# Designing a minibinder against Clostridiaceae thioredoxin

Target thioredoxin: MLEVNGLNFDKEVLGEGKLVVADFWASWCNPCKMLMSILSEVSEEMGEKVKFVKINVEDNPQLAQKFNVKNLPTLMVFNEGELKDMMVGFKPKPQVKSFVQKNL

Starting binder: SALAEAFARELLRRLERLYANPDADPEGPEELYIRFLVRMRDAGLSIADLSSETKRRIRRAMREVLERRARQ

Predicted complex (target, then binder):
Amino acid sequence: MLEVNGLNFDKEVLGEGKLVVADFWASWCNPCKMLMSILSEVSEEMGEKVKFVKINVEDNPQLAQKFNVKNLPTLMVFNEGELKDMMVGFKPKPQVKSFVQKNL
Amino acid sequence: SALAEAFARELLRRLERLYANPDADPEGPEELYIRFLVRMRDAGLSIADLSSETKRRIRRAMREVLERRARQ
């Protein structure tokens, strides 16, 4: 899963033509690591329809603040450069898949 | 860095108060952590400027506060 930071966010997230799911996470956050494993599986199943990226808040605190991240993990869905939807907290794989699919 | 450690001590104090009483702070632990990181970055600092002990204390405090909140 592509790591995004302040240097490549505009290109990789806002400049991406297909749906982007961005996962905000921190190194101390065990539920974040569990969600990243789920997202890896979902990414393989959804093929090329959706771009999945991860954003470490420790390396990118200004991005996390800009998007008003208040809880971890948080998934944000971007479509054509605009924030479309958000999922807060850990969810099992079926709920994660449904969340992504409803935004296609 | 003495400044980095001062920012970390303030974060730890607020997390300790949240651990003792979830209503002790208007901001949640994740918001406090992100604000701390922003203050560090604005001063030209990062987590790398903290001692290993301070980094471990922050990780422990974050986990403990969140785990206690989850049990409520």
């Amino acid at each position: 899963m592509l790591e995004v930071n302040g240097l490549n966010f505009d290109k990789e997230v806002l400049g991406e033509g297909k749906l982007v799911v961005a996962d905000f996470w921190a190194s101390w956050c065990n539920p974040c690591k569990m969600l990243m494993s789920i997202l890896s599986e979902v990414s393989e199943e959804m093929g090329e329809k959706v771009k999945f990226v991860k954003i470490n808040v420790e390396d990118n605190p200004q991005l996390a603040q800009k998007f008003n991240v208040k809880n971890l993990p948080t998934l944000m869905v971007f479509n054509e450069g605009e924030l479309k939807d958000m999922m807060v907290g850990f969810k099992p794989k079926p709920q994660v898949k449904s969340f992504v699919q409803k935004n296609l | 860095s003495a400044l980095a450690e001062a920012f970390a001590r303030e974060l730890l104090r607020r997390l300790e108060r949240l651990y003792a009483n979830p209503d002790a702070d208007p901001e949640g632990p994740e918001e406090l952590y992100i604000r701390f990181l922003v203050r560090m970055r604005d001063a030209g600092l990062s987590i790398a400027d903290l001692s290993s002990e301070t980094k471990r204390r922050i990780r422990r405090a974050m986990r403990e506060v969140l785990e206690r909140r989850a049990r409520q």

Every structure and binding outcome here comes from computation, not measurement.

## Glu30→Gln + Tyr33→Glu

Should we expect Glu30→Gln + Tyr33→Glu to change binding? Yes, predicted binding falls far below the starting design, our first template. In the binder's second helix, Glu30 rests against target Asn71 and Leu72, while Tyr33 contacts target Trp28 and Glu58. The variant has no reliable placement, perhaps because Glu33 removes a ring and brings negative charge near target Glu58.

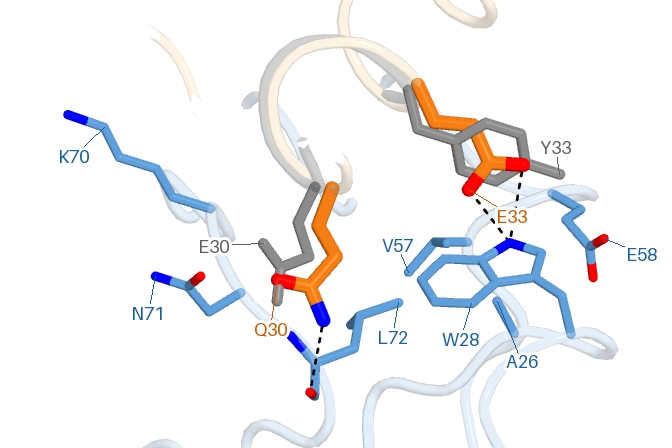
Glu30→Gln + Tyr33→Glu near target Trp28, Glu58 and Leu72, with old side chains gray, new ones orange and target residues blue. Dashes in these pictures mark polar contacts in a single prediction; the text goes by what most predictions agree on, which may be fewer bonds.

## Glu31→Ser + Ile34→Met + Asp42→Ser

Does Glu31→Ser + Ile34→Met + Asp42→Ser help or harm? It harms predicted binding greatly. In the template, Glu31 meets target Lys70, Ile34 sits against target Ala64 and Val69, and Asp42 grazes target Gln62. The variant docks uncertainly; flexible methionine may fit that nonpolar patch less snugly than branched isoleucine.

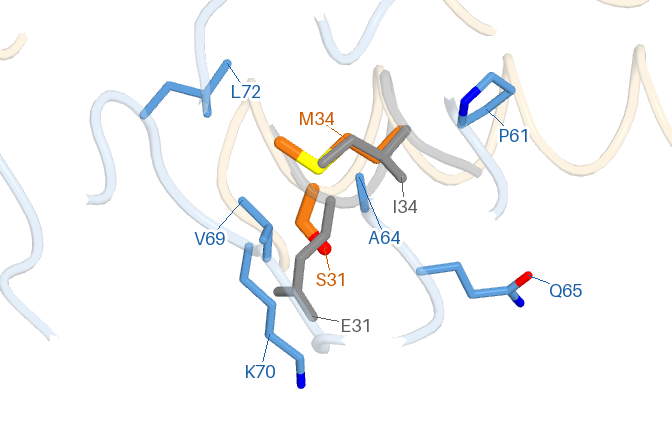
Ile34→Met + Glu31→Ser beside target Ala64, Val69 and Lys70.

## Glu31→Asp + Ile34→Glu + Arg63→Ile

Is the Glu31→Asp + Ile34→Glu + Arg63→Ile variant stronger or weaker than the template? Much weaker, by prediction. No convincing complex forms. Asp31 keeps its charge, but Glu34 would put an acid against nonpolar target Ala64 and Val69. In the third helix, Ile63 cannot make arginine's side-chain hydrogen bond to the backbone of target Trp28.

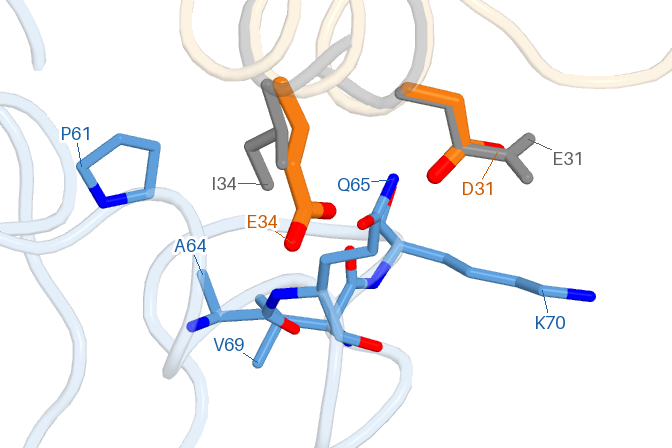
Ile34→Glu + Glu31→Asp overlaid on the template's pose near target Ala64, Val69 and Lys70.

## Tyr33→Phe + Ile47→Leu

Will Tyr33→Phe + Ile47→Leu leave binding intact or change it? Predicted binding improves, and this variant becomes the template. Phe33 still lies against target Trp28 and Glu58 but gives up the hydrogen bond to Glu58, suggesting that the ring matters more than the hydroxyl. In the loop, Leu47 only brushes that glutamate.

Binder Ile34 gains target Val57 and Gln65, and Glu30 gains target Trp28, while Leu37 leaves target Val57 and Arg63 loses its hydrogen bond. The gain cannot be assigned to either substitution alone.

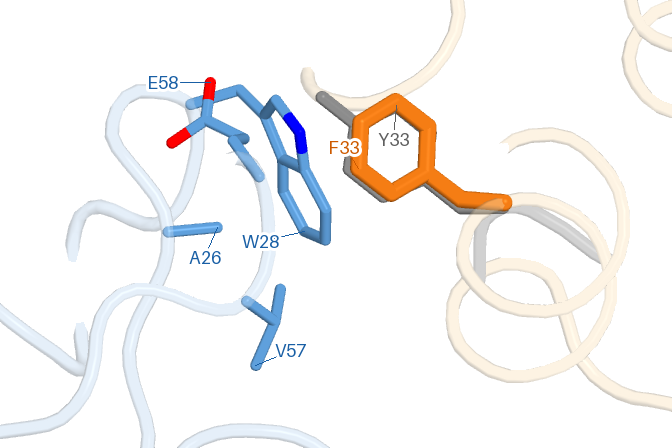
Tyr33→Phe beside target Trp28 and Glu58.

## Glu30→Val + Lys55→Arg + Arg59→Ala

Does Glu30→Val + Lys55→Arg + Arg59→Ala help or harm? It helps in the prediction, and all three substitutions join the template. Val30 loses glutamate's contact with target Trp28 and its hydrogen bond to the Leu72 backbone, but nestles against target Lys70, Asn71 and Leu72. A compact nonpolar group may be cheaper to bury there.

In the third helix, Ala59 still touches target Trp28, and position 55 has no lasting contact before or after. Binder Leu47 settles onto target Glu58, while Ile34 leaves target Val57. Credit belongs to the set.

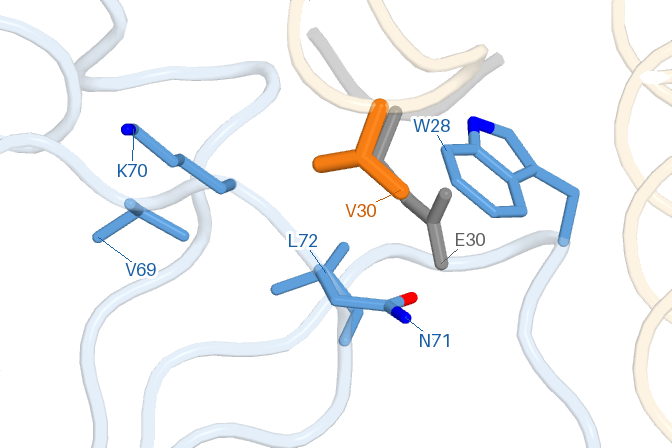
Glu30→Val against target Lys70, Asn71 and Leu72.

## Val30→Asp + Arg41→Ile + Met62→Trp

Is Val30→Asp + Arg41→Ile + Met62→Trp a stronger binder or a weaker one? A far weaker one, as modelled. Its position on the target is unresolved. Asp30 replaces valine's nonpolar surface, Ile41 cannot reproduce arginine's hydrogen bond to the target Asp59 backbone, and Trp62 may crowd target Trp28.

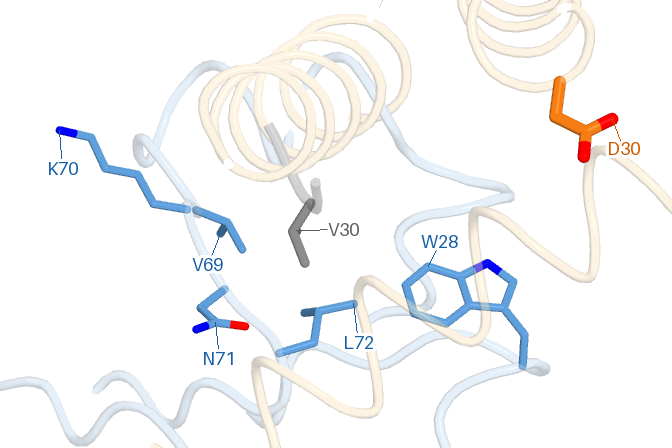
Val30→Asp overlaid on the template's pose near target Lys70, Asn71 and Leu72.

## Val30→Pro + Leu37→Gln + Arg41→Trp

Should Val30→Pro + Leu37→Gln + Arg41→Trp leave binding intact? No, predicted binding drops sharply. The model finds no dependable arrangement. Proline may disturb the second helix, Gln37 makes leucine's contact with target Glu58 and Pro61 polar, and rigid Trp41 may miss the target Asp59 backbone.

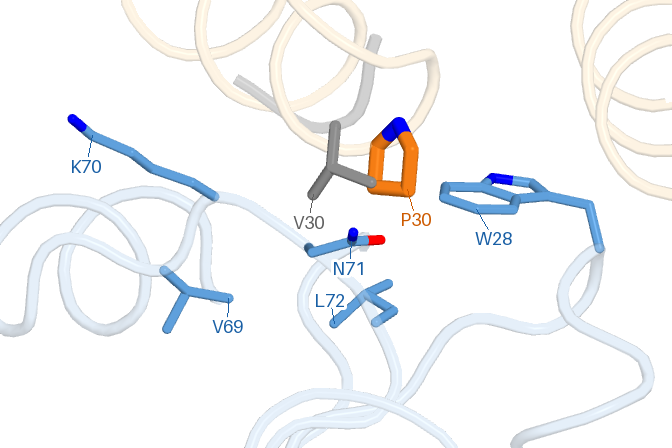
Val30→Pro near target Lys70, Asn71 and Leu72.

## Leu47→Ala + Met62→Gln

Does Leu47→Ala + Met62→Gln help or harm? It does substantial harm to predicted binding. Ala47 no longer reaches target Glu58. Gln62 still touches target Trp28, but a polar amide probably suits the indole ring less well than methionine does.

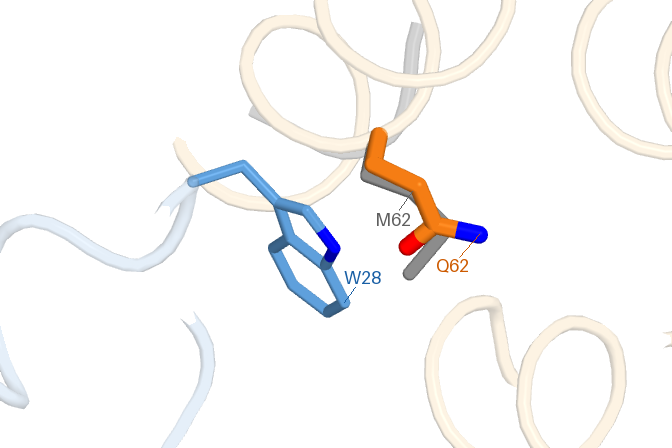
Met62→Gln beside target Trp28.

## Val30→Tyr + Val38→Pro + Arg41→Gln

Is Val30→Tyr + Val38→Pro + Arg41→Gln stronger or weaker? Far weaker, the prediction says. No clear binding mode emerges. Pro38 may kink the helix where valine meets target Pro61, Gln62 and Gln65. Tyr30 adds considerable bulk, and Gln41 may fall short of target Asp59.

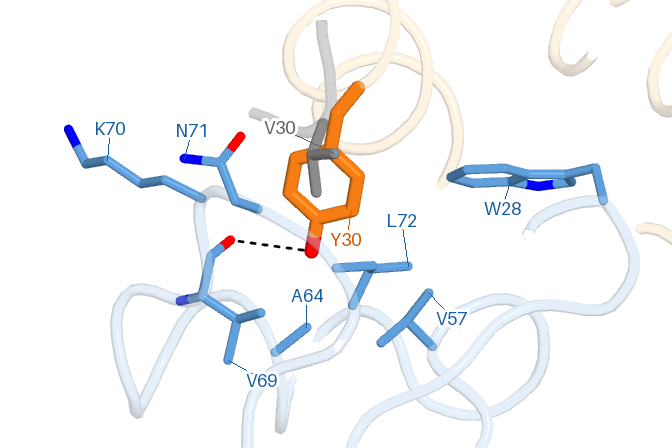
Val30→Tyr near target Trp28, Lys70 and Leu72.

## Glu31→Asp + Leu37→Phe + Arg41→Met

Will Glu31→Asp + Leu37→Phe + Arg41→Met change binding? Yes, predicted binding worsens greatly. The docking becomes uncertain. Asp31 keeps an acid for target Lys70, but Phe37 may crowd target Pro61, and Met41 offers no side-chain donor to the target Asp59 backbone.

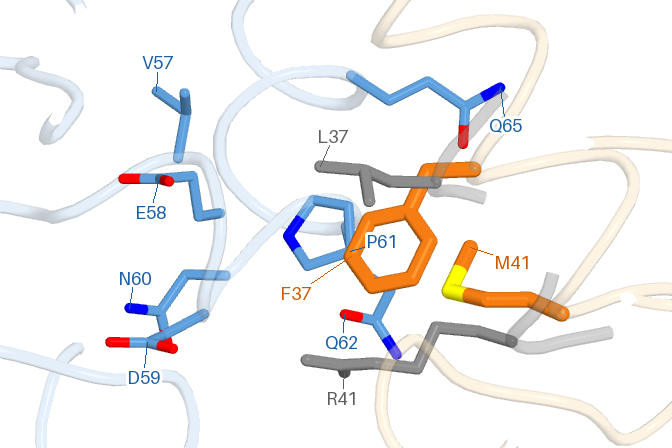
Arg41→Met + Leu37→Phe near target Glu58, Asp59 and Pro61.

## Glu31→Asp + Leu37→Thr + Arg41→Tyr

Does Glu31→Asp + Leu37→Thr + Arg41→Tyr help or harm? Neither, really: predicted binding is about equal, and the template stays. Tyr41 preserves the hydrogen bond to the target Asp59 backbone and touches target Pro61 and Gln62. Thr37 keeps target Pro61 but loses Glu58.

Binder Asp31 and Glu27 form salt bridges with target Lys70, Asp42 hydrogen-bonds to target Gln62, and Val30 reaches target Trp28. These additions bring no net gain, but they suggest Asp31 was not the main problem in earlier variants.

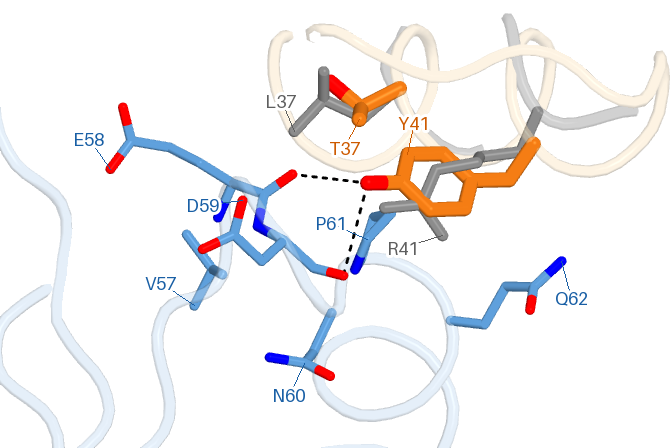
Arg41→Tyr + Leu37→Thr beside target Asp59, Pro61 and Gln62.

## Phe33→Tyr + Val38→Tyr + Glu67→Gly

Is Phe33→Tyr + Val38→Tyr + Glu67→Gly stronger or weaker? It is computed to be much weaker. Tyr33 adds hydrogen bonds to target Trp28 and Glu58, and Leu37 regains target Val57, so more contacts do not guarantee improvement. Tyr38 loses target Pro61, while Gly67 drops a faint contact with target Asn30 and may loosen the third helix.

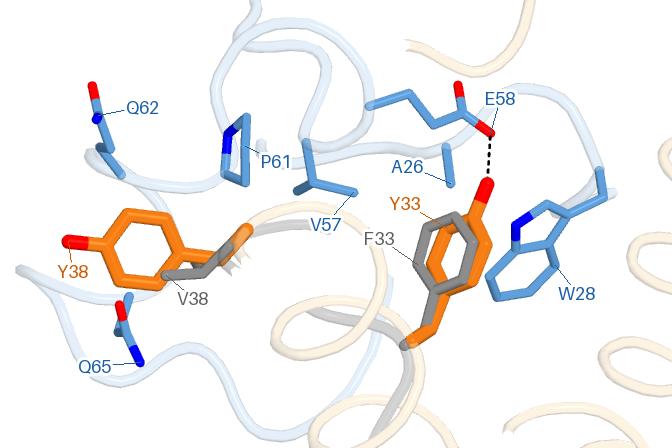
Phe33→Tyr + Val38→Tyr near target Trp28, Glu58 and Gln65.

## Leu47→Val + Arg63→Tyr + Leu66→Ala

Should we expect Leu47→Val + Arg63→Tyr + Leu66→Ala to preserve binding? No, predicted binding is far poorer. Val47 loses target Glu58, Ala66 loses target Trp28, and Tyr63 only skims target Trp28 and Asn30. Uncovering the tryptophan is a plausible cost.

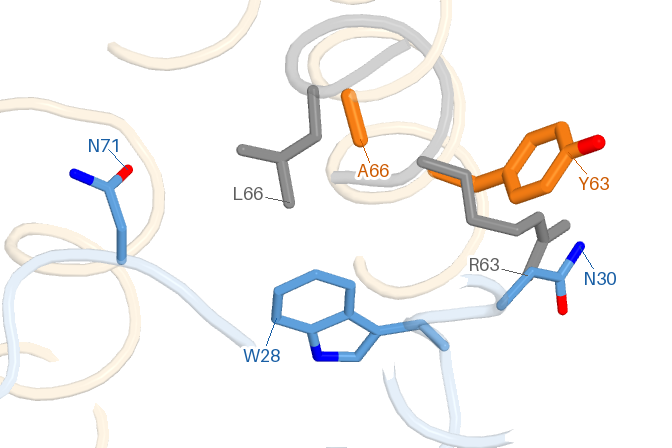
Arg63→Tyr + Leu66→Ala near target Trp28 and Asn30.

## Val30→Tyr + Glu31→Tyr + Leu37→His

Does Val30→Tyr + Glu31→Tyr + Leu37→His help or harm? It harms modelled binding severely. No trustworthy complex results. Three rings may overcrowd the helix face that meets target Leu72, Lys70 and Pro61, and Tyr31 removes an acid beside the lysine.

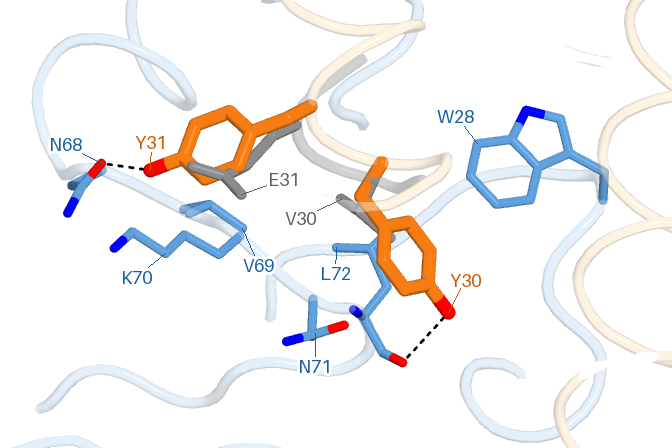
Val30→Tyr + Glu31→Tyr near target Lys70, Asn71 and Leu72.

## Ile34→Phe + Met62→Phe + Arg63→Trp

Is Ile34→Phe + Met62→Phe + Arg63→Trp stronger or weaker? Much weaker, by prediction. The binder's placement is doubtful. Phe34 may not fit isoleucine's space against target Ala64, Gln65 and Val69, and the other two rings may conform to target Trp28 less readily than flexible chains.

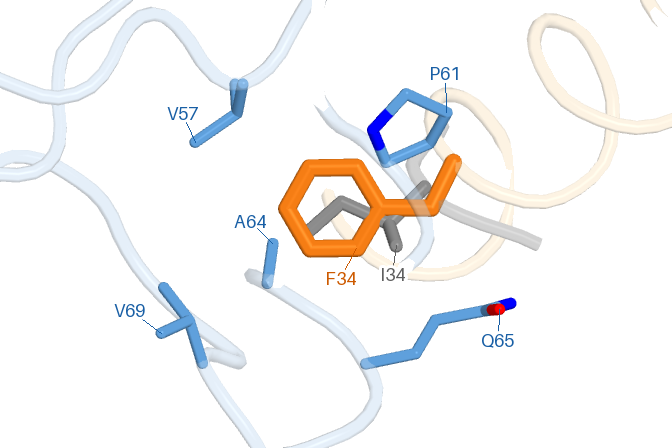
Ile34→Phe near target Ala64, Gln65 and Val69.

## Val30→Trp + Leu37→Tyr

Will Val30→Trp + Leu37→Tyr leave binding intact? No, expected binding falls steeply. No reliable pose remains. Large rings replace the aliphatic groups against target Leu72 and Pro61, and may hold the helix away from the surface.

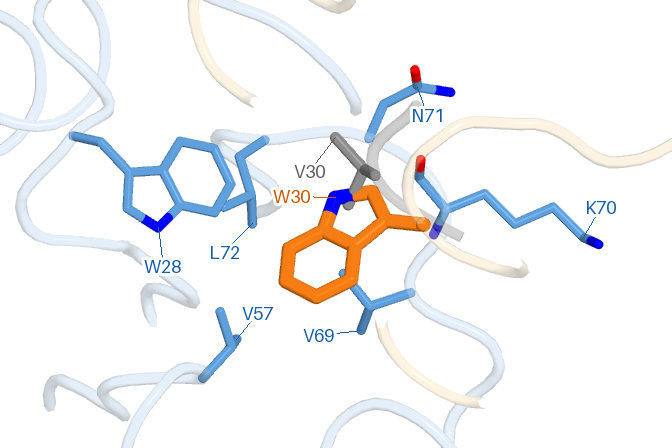
Val30→Trp near target Lys70, Asn71 and Leu72.

## Ile34→Gln + Arg63→Lys

Does Ile34→Gln + Arg63→Lys help or harm? It harms predicted binding greatly. The complex is poorly defined. Lys63 retains a long, positive chain for the position beside target Trp28, so the likelier cause is polar Gln34 facing target Ala64 and Val69.

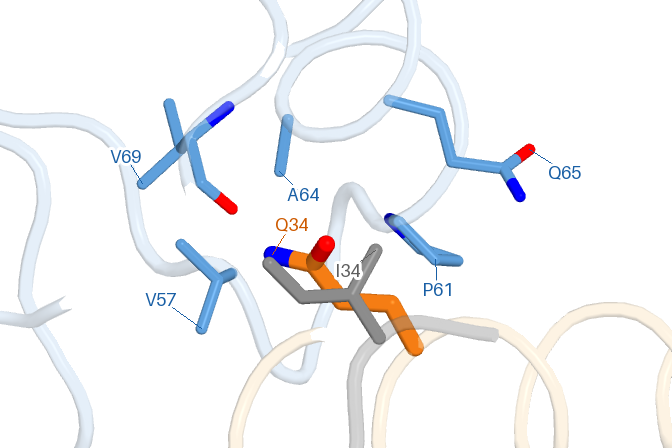
Ile34→Gln near target Ala64, Gln65 and Val69.

## Val30→Leu + Phe33→Lys

Is Val30→Leu + Phe33→Lys stronger or weaker? Far weaker, as computed. The model cannot place it with confidence. Leu30 changes the shape presented to target Leu72. Lys33 could in principle pair with target Glu58, but it removes the ring against target Trp28, probably the larger loss.

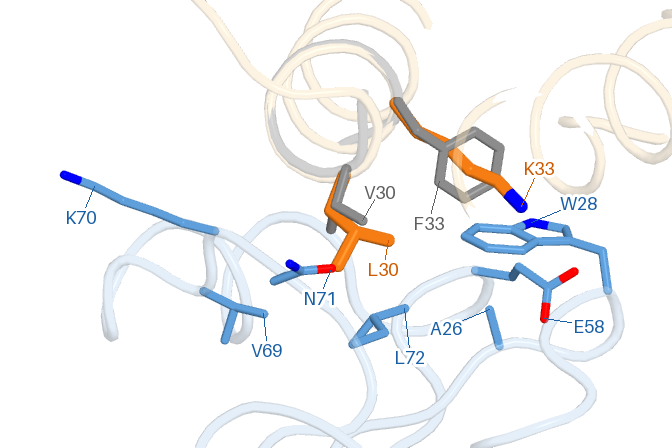
Val30→Leu + Phe33→Lys overlaid on the template's pose near target Trp28, Glu58 and Leu72.

## What the predictions favor

The best design carries Glu30→Val + Tyr33→Phe + Ile47→Leu + Lys55→Arg + Arg59→Ala. It is predicted to bind far better than the start, with a confidently modelled interface.

Final binder: SALAEAFARELLRRLERLYANPDADPEGPVELFIRFLVRMRDAGLSLADLSSETRRRIARAMREVLERRARQ

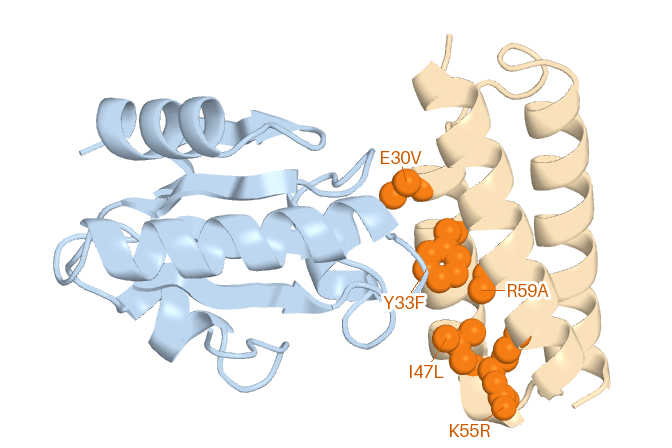
The final complex, with the target pale blue, the binder pale orange and the substituted side chains as orange spheres.

Every variant combines substitutions, so preferences at single positions are inferences. The predictions favor enclosing target Trp28 with an aromatic ring at binder position 33, supported by Ala59, Met62, Arg63 and Leu66. Binder Leu47 reaches target Glu58, which the shorter alanine and valine miss.

Along the binder's second helix, they favor compact nonpolar side chains: Val30 against target Lys70 to Leu72, Ile34 against target Ala64 and Val69, and Leu37 and Val38 around target Pro61, with threonine tolerated at 37. Binder position 31 suits an acid facing target Lys70. Position 41 suits a long hydrogen-bond donor, arginine or tyrosine, that reaches the target Asp59 backbone.

They disfavor large rings at binder positions 30, 34, 37 and 38, charged residues at 33, polar ones at 34, proline in the second helix, and trimming Leu66 away from target Trp28.